User: The target is a DUF7659 family protein from Pseudoalteromonas, possibly just one domain of it. Where does my antibody Fv sit on it?

Target: MSLQNYLNTPMGILYSEMGAFFSFSSEQFNKKKVENTIYVSLGAGLLVPKCNVKSFIEEFDKIKDAAIKQDIEDNGIDAIILRELSNYECFYTGEIEDCVEALKCYSITETQIYTVFNFHRE

Starting Fv: VH: EVKLVESEGGLVQPGSSMKFSCTASGFTFLLQTDAWVRQVPGKGLEWVANILPNGDITDYLDSLKSRFIISRDNAKNILYLQMSSLKSEDTATYYCARSGLFGYFPYWGQGTTLTVSS VL: DIVMTQSQKFMSTSVGDRVSVTCKASQNLISPVAWYQQKPGQSPKALIYSDNQRKSGVPDRFTGSGSGTDFTLTINNVQSEDLAYFCQQNHFLRYTFGGGTKLEIK

Backbone model:
């Protein structure tokens, strides 16, 4: 289970509420745009009405924080650490730096990661 | 925070194939775009290809799309660039890069050098 | 594709000067422009995103401005290192970079 599983549905709702949509060409953009609306590209093909950009970013940050919280509530810190140690092949390499960076947004410390790493490498 | 590390570069002959990988660490989110960007020594930056998080949407520099394939392994957070029918003009340092909001690249690898020479 | 033109490949300057690096898009952009600094032998480093927003840790001597087709990176109090500066756009998932402007410090 990855963090993205907690993001997909809330992000879909956010796109709809903010009038945001994906476009990968001028043709797609012209078909989907609302008349007399100024859009800003936020990357990854996402177009957002300019008047909604600030609100979009604020809600996106809240959705990300809520997803992290839900991941912790559902899976627990140790399981998340194990998941990321496996994802970055830390047990094979013997190095945890990639996992430490990946889990900073969870406020999981290097000490917590190293404890789980050492417990499970035996 | 995201850290990107490219696989080792190499010296190959024209017509050869080569595959680069880029291991990413750090937070992954659905609005990111992963890309390969290359640079001939002393020259500017040239976007090669990009891929969206679910792997369904890719795009390439038009001159490269018949020879280069971008892909990723989401479970392992690894980005790939498969290059075939290599030419001397493909000689460059190749960077992997990851974007966030606003379509810029805050995260770059250290670069890996491909040399295509007889 | 959108061409990003940095018409001056080299700019001679001195430590402490103010310089303006320009970038012109071949058509009006709906996407924000970004600016990068590159030291010799190193990967690019983002300075400015969203036309005029400084990335965390970037000194306020770097200022981005412009809209439409004309974009400027202003560098106050130029430092002693030879550095290159690149603009970038991402119109509809297609990225293009300017050819770069290298400051030559005298």
């Amino acid at each position: 289970m990855s963090l993205q599983n907690y993001l997909n549905t809330p992000m879909g709702i956010l796109y709809s509420e903010m009038g945001a949509f994906f476009s990968f060409s001028s043709e797609q953009f012209n078909k989907k745009k609302v008349e007399n609306t100024i859009y800003v590209s936020l990357g990854a093909g996402l177009l957002v009405p300019k008047c909604n950009v600030k609100s979009f970013i604020e809600e996106f940050d809240k959705i990300k924080d809520a997803a992290i919280k839900q991941d912790i509530e559902d899976n627990g810190i140790d399981a998340i650490i194990l998941r990321e140690l496996s994802n970055y092949e830390c047990f094979y390499t013997g190095e945890i730096e990639d996992c430490v960076e990946a889990l900073k947004c969870y406020s999981i410390t290097e000490t917590q990661i190293y404890t789980v790493f050492n417990f499970h490498r035996e | 925070e995201v850290k990107l590390v490219e696989s080792e570069g190499g010296l190959v002959q024209p017509g050869s194939s080569m595959k680069f990988s880029c291991t990413a660490s750090g937070f992954t989110f659905l609005l990111q775009t992963d890309a390969w960007v290359r640079q001939v020594p002393g020259k500017g930056l040239e976007w090669v290809a990009n891929i969206l998080p679910n792997g369904d949407i890719t795009d390439y520099l038009d001159s490269l799309k018949s020879r280069f394939i971008i892909s990723r392994d989401n479970a392992k957070n690894i980005l790939y660039l498969q290059m075939s029918s290599l030419k001397s003009e493909d000689t460059a340092t190749y960077y992997c890069a990851r974007s966030g909001l606003f379509g810029y690249f805050p995260y770059w690898g250290q670069g890996t050098t491909l040399t295509v020479s007889s | 594709d959108i061409v990003m033109t940095q018409s001056q490949k080299f700019m001679s300057t001195s430590v402490g000067d103010r310089v303006s690096v320009t970038c012109k898009a071949s058509q009006n952009l709906i996407s924000p422009v970004a600016w990068y600094q590159q030291k010799p032998g190193q990967s690019p480093k983002a300075l400015i995103y969203s036309d005029n927003q400084r990335k965390s840790g970037v000194p306020d001597r770097f200022t981005g401005s412009g809209s439409g087709t004309d974009f400027t990176l202003t560098i106050n109090n130029v430092q002693s290192e030879d550095l290159a500066y690149f603009c970038q756009q991402n119109h509809f998932l297609r990225y293009t970079f300017g050819g770069g402007t290298k400051l030559e410090i005298k």

Reply: The site combines a strand and loop at Y39 to L47, a stretch around F24, and helices bearing hydrophobic residues such as M11, F56 and F60. All structures and binding effects here come from computation rather than measurement. HC and LC mark the antibody's heavy and light chains, each numbered sequentially.

User: Does T to I at HC position 28 leave binding intact?

Reply: Yes, predicted binding is essentially untouched. Either side chain in this CDR-H1 position only grazes target Q4, though HC F27 loses contact with target K64. The starting design remains the reference, the best so far.

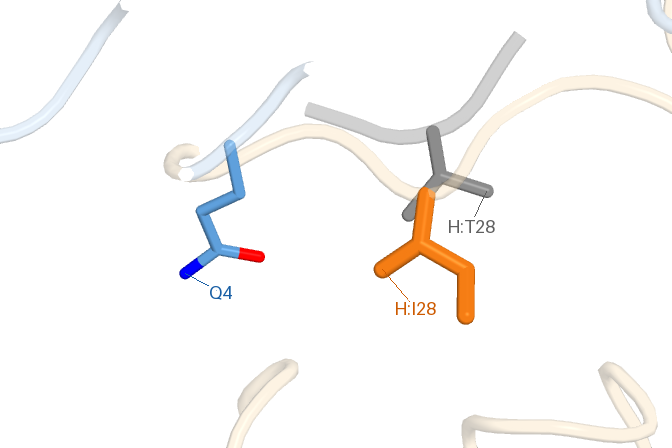
T to I at HC position 28 beside target Q4, with the old side chain gray, the new one orange and the target's residues blue. In every panel, a dashed line is a polar contact in that particular model; the text counts only contacts that most of the models share.

User: G to L at HC position 26: good idea or bad idea?

Reply: Neither, really. Modelled binding holds steady. Leucine rests against target Y88, replacing glycine's backbone hydrogen bond to it. Other contacts come and go, and the reference stays.

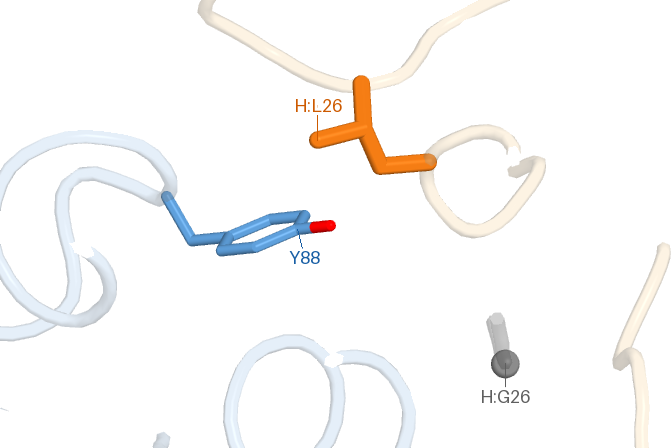
G to L at HC position 26 beside target Y88, with the old binder laid onto the new pose.

User: Does P to Y at LC position 32 help or hurt?

Reply: It helps, by prediction. Proline in this CDR-L1 position touches target V40 and S41, whereas tyrosine lies against V40 and L42, plausibly covering more of the strand's hydrophobic surface. Among other shifts, LC N90 gains a hydrogen bond to target S41. This becomes the reference.

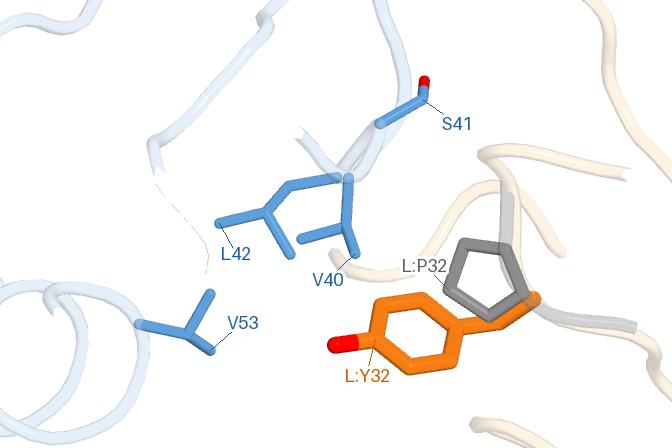
P to Y at LC position 32, with target V40, S41, L42 and V53.

User: Would I to L at LC position 30 hurt the binder's grip?

Reply: No, binding is expected to hold steady. Leucine adds contact with target F29 and keeps the hydrogen bond to target S41, which runs between backbones and needs neither side chain. The change is not kept.

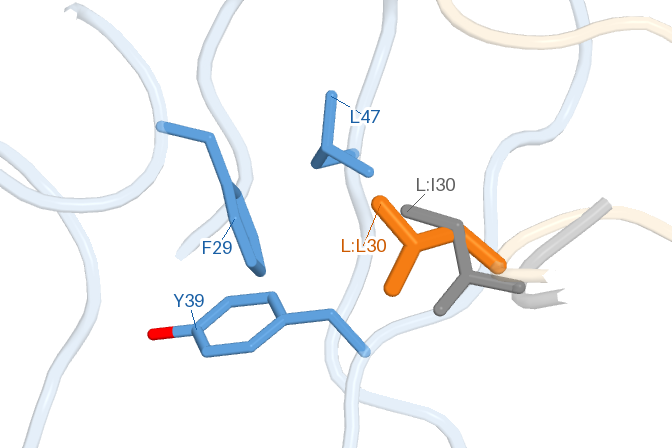
I to L at LC position 30, with target F29, Y39 and L47.

User: Gain, loss or no change from F to L at HC position 27, L to M at HC 52, I to V at LC 30 and F to S at LC 92?

Reply: A large predicted loss, so the reference stays. The variant cannot be placed reliably, leaving its contacts unknown. In the reference, LC F92 in CDR-L3 covers target S23 to S26, F29 and L47. Serine is probably too small for that job, but this trial cannot single out a cause.

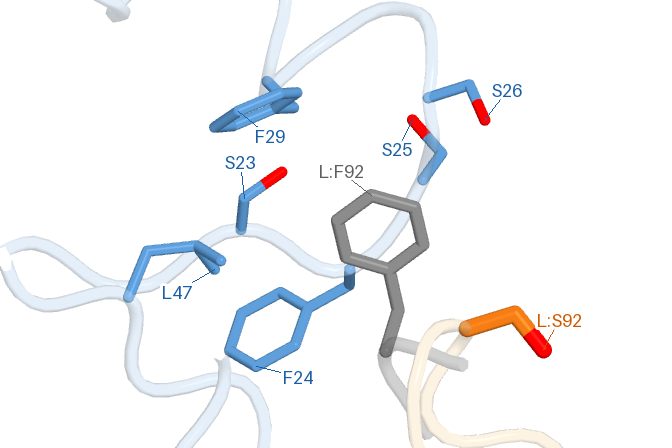
F to S at LC position 92, laid onto the earlier pose, with target S23 to S26, F29 and L47.

User: Does binding survive F to Y at HC position 29, G to Y at HC 100, L to K at HC 101 and S to R at LC 31?

Reply: No, computed binding is severely impaired, with no trustworthy pose, and nothing is kept. HC L101 in CDR-H3 normally sits against target L42 and F60, hydrophobic company that may not suit a charged lysine. Tyrosine at HC 100 could also crowd the loop.

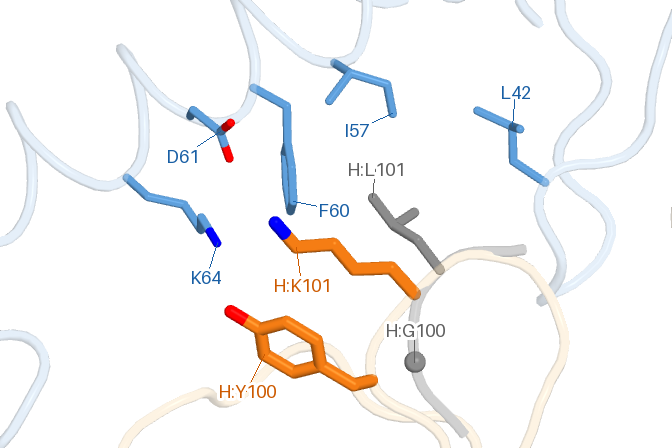
L to K at HC position 101 and G to Y at HC 100, laid onto the earlier pose near target L42, I57 and F60.

User: Is G to Y at HC position 103 a good idea or a bad one?

Reply: A bad one; predicted binding drops, so glycine stays. Glycine skims target L42 and G43, while tyrosine makes a backbone hydrogen bond with L42, and LC L93 loses target A44. These contacts do not clearly explain the drop; the loop may need glycine's flexibility.

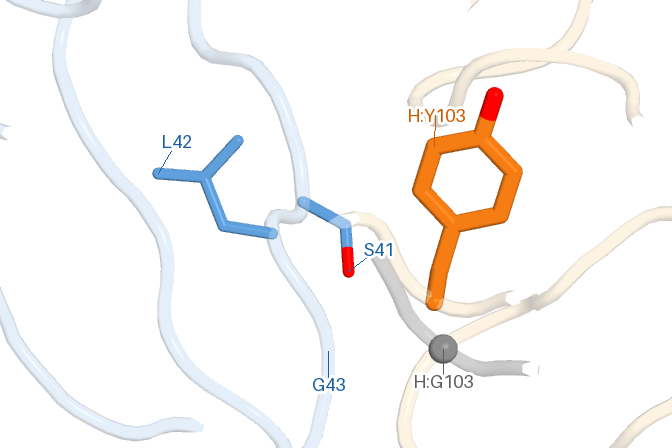
G to Y at HC position 103, with target S41, L42 and G43.

User: Does Y to L at LC position 32 help or hurt?

Reply: It hurts in the model. Leucine keeps target V40 but misses L42, as proline does. That suggests the ring's reach matters more than hydrophobicity alone. Tyrosine stays.

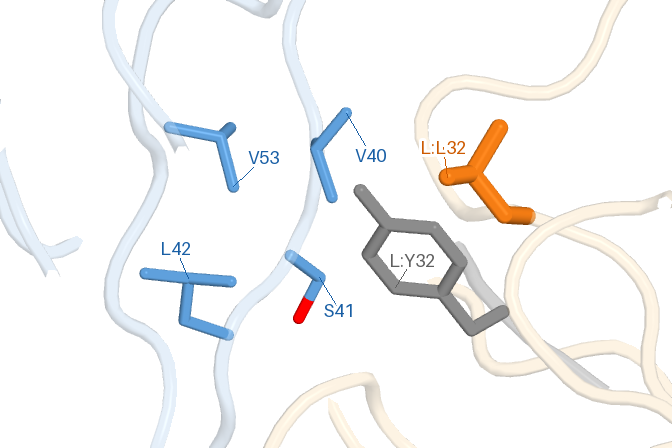
Y to L at LC position 32, with target V40, S41, L42 and V53.

User: Would N to H at LC position 90 weaken the grip?

Reply: No, it is predicted to improve it. Histidine in this CDR-L3 position retains asparagine's hydrogen bond to target S41, settles against S41 and G43, and hydrogen bonds to the G43 backbone. A compact polar ring seems to suit these small residues, offering both packing and bonding. This is the new reference.

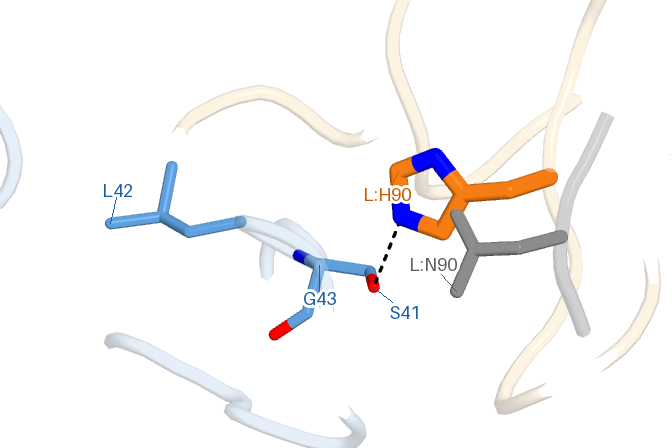
N to H at LC position 90, with target S41, L42 and G43.

User: Gain, loss or no change from F to Y at LC position 92?

Reply: No change in computed binding. Both rings cover target S23 to S26, F29 and L47, and the hydroxyl finds no evident partner. The reference stands.

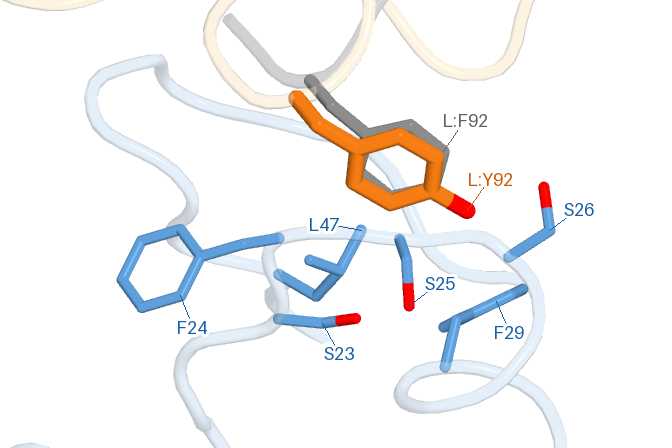
F to Y at LC position 92, with target S23 to S26, F29 and L47.

User: Is binding intact after L to Y at HC position 30, L to D at HC 52, G to N at HC 100 and F to Y at HC 102?

Reply: No, predicted binding falls sharply, and no dependable pose emerges. In the reference, which stays, HC L30 touches target Q4 and M11, HC L52 meets F24 and A44, and HC F102 meets L42 and I57. More polar groups on these mostly hydrophobic patches may be costly, though no change is tested separately.

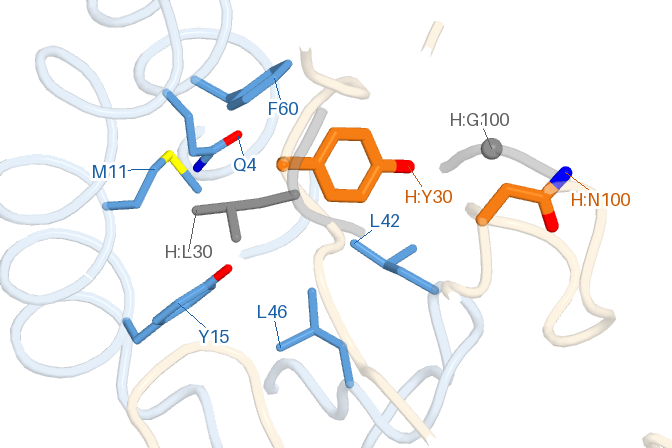
L to Y at HC position 30 and G to N at HC 100, with target Q4, M11, L42 and F60.

User: L to I at HC position 30, T to L at HC 33, I to L at LC 30 and F to Y at LC 92: good idea or bad?

Reply: Good idea; predicted affinity rises, and all four enter the reference. HC I30 keeps target M11 and trades Q4 for F56 and F60, a more hydrophobic setting. HC L33 has less contact with target A44 than threonine does, LC L30 keeps its backbone bond, and LC Y92 loses target L47. Both LC changes are neutral alone in earlier trials, which points toward the HC pair without proving it.

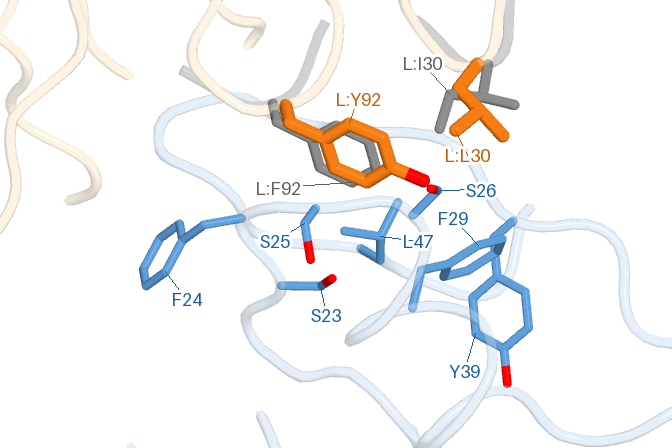
F to Y at LC position 92 and I to L at LC 30, with target S23 to S26, F29, Y39 and L47.

User: Do I to V at HC position 57, G to Q at HC 100, L to F at HC 101 and L to M at LC 93 help or hurt?

Reply: They hurt modelled binding and are dropped. HC V57 still touches target F24, HC Q100 only brushes L42, and HC F101 adds F56. However, LC M93 loses target A44, and HC S25 loses its hydrogen bond to target D98. The extra bulk may displace neighboring loops.

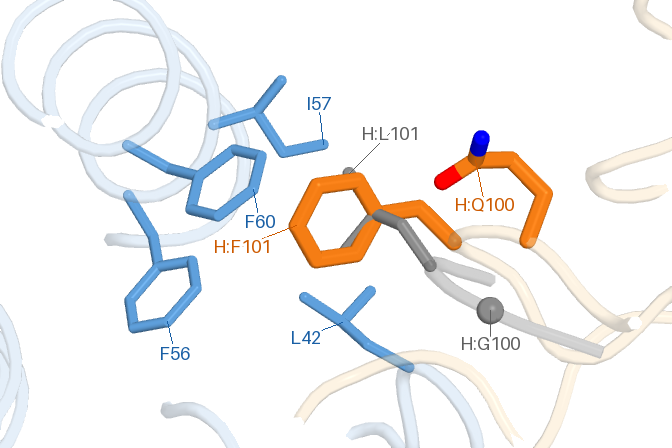
L to F at HC position 101 and G to Q at HC 100, with target L42, F56, I57 and F60.

User: Would F to S at HC position 29, L to F at HC 31, Y to L at LC 32 and Y to F at LC 92 hurt the grip?

Reply: Yes, weaker binding is predicted, so the reference holds. HC F29 touches target L3, F60, K64, I68 and C105, while serine makes no lasting contact. HC F31 exchanges target F22, L42 and A44 for F60, and LC F92 regains L47. LC L32 again misses target L42 and, being unfavorable alone, probably contributes.

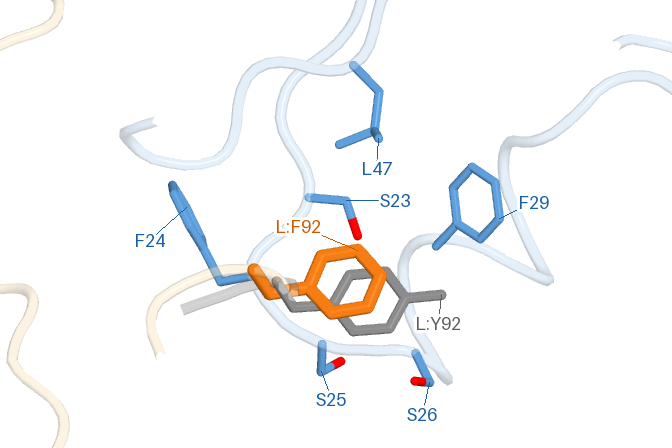
Y to F at LC position 92, with target S23 to S26, F29 and L47.

User: Gain, loss or no change from L to F at HC position 31, L to T at HC 33, L to I at LC 30 and V to P at LC 33?

Reply: A large computed loss, and none is kept. HC F31 again gives up target F22, L42 and A44, while HC 33 still only grazes A44. LC 30 loses its backbone bond to target S41. Isoleucine makes that bond in earlier designs, so proline at LC 33, itself without steady target contact, may be distorting the loop.

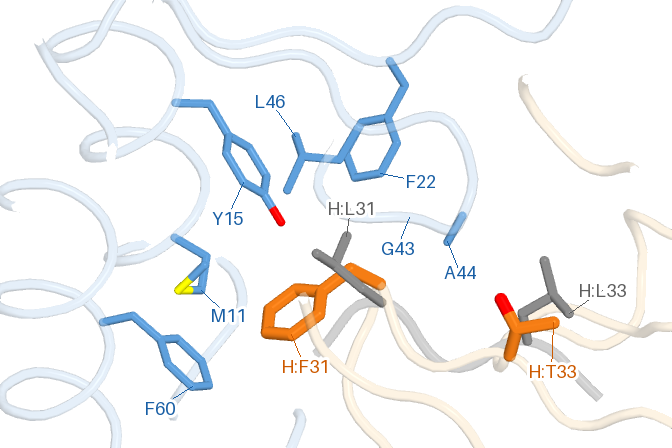
L to F at HC position 31 and L to T at HC 33, with target F22, A44, L46 and F60.

User: Do F to I at HC position 27, I to L at HC 30, H to Y at LC 90 and Y to A at LC 92 leave binding intact?

Reply: No, they greatly impair predicted binding, and the reference stays. LC A92 keeps only target S25 from the ring's broad patch. HC I27 shifts from target L3 and L7 to Y88 and A102, and HC L30 trades F56 for L7. LC Y90 swaps the hydrogen bond to target S41 for bonds to the A44 and G45 backbone. Lost aromatic packing is a plausible cause, but is not isolated.

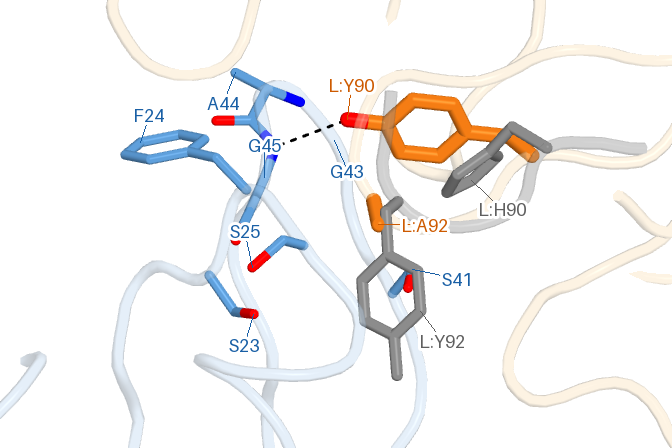
Y to A at LC position 92 and H to Y at LC 90, with target S23 to S25, S41 and G43 to G45.

User: Which design is best overall?

Reply: The current reference, predicted to bind far better than the start: VH: EVKLVESEGGLVQPGSSMKFSCTASGFTFILQLDAWVRQVPGKGLEWVANILPNGDITDYLDSLKSRFIISRDNAKNILYLQMSSLKSEDTATYYCARSGLFGYFPYWGQGTTLTVSS VL: DIVMTQSQKFMSTSVGDRVSVTCKASQNLLSYVAWYQQKPGQSPKALIYSDNQRKSGVPDRFTGSGSGTDFTLTINNVQSEDLAYFCQQHHYLRYTFGGGTKLEIK

It carries the new residues HC I30 and L33, and LC L30, Y32, H90 and Y92, and its interface is modelled with confidence.

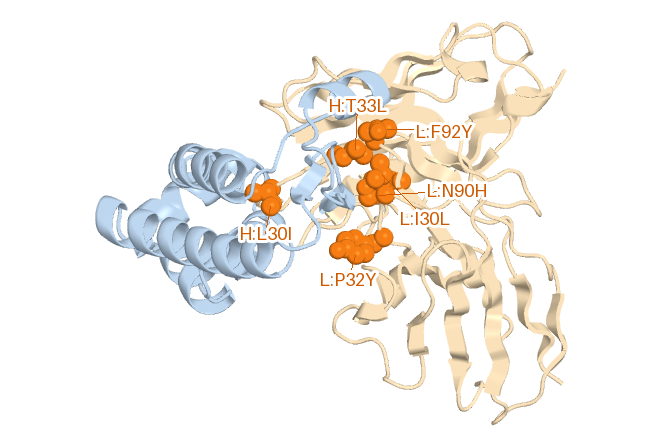
The whole complex, target pale blue and binder pale orange, with side chains that differ from the start as orange spheres.

User: What does this target want from a binder?

Reply: The predictions favor backbone pairing with the target strand, surrounded by hydrophobic packing. HC F102 and G103 bond to the backbone of target L42, and LC L30 to that of S41. The best-supported side chain choices lie alongside: tyrosine at LC 32 to span target V40 and L42, and histidine at LC 90 against S41 and G43.

Around target F24, they favor an aromatic ring at LC 92, either F or Y, with aliphatic support from LC L93 and HC L52 and I57. Hydrophobic HC F27, F29, I30 and L101 cover the helices, while HC L31 fits among target F22, L42, A44 and L46.

They argue against leucine or proline at LC 32 and tyrosine at HC 103. With less certainty, since the evidence comes from combined changes, they also disfavor small residues at LC 92 or HC 29, charge at HC 52 or 101, added bulk at HC 31 or 100, and proline at LC 33.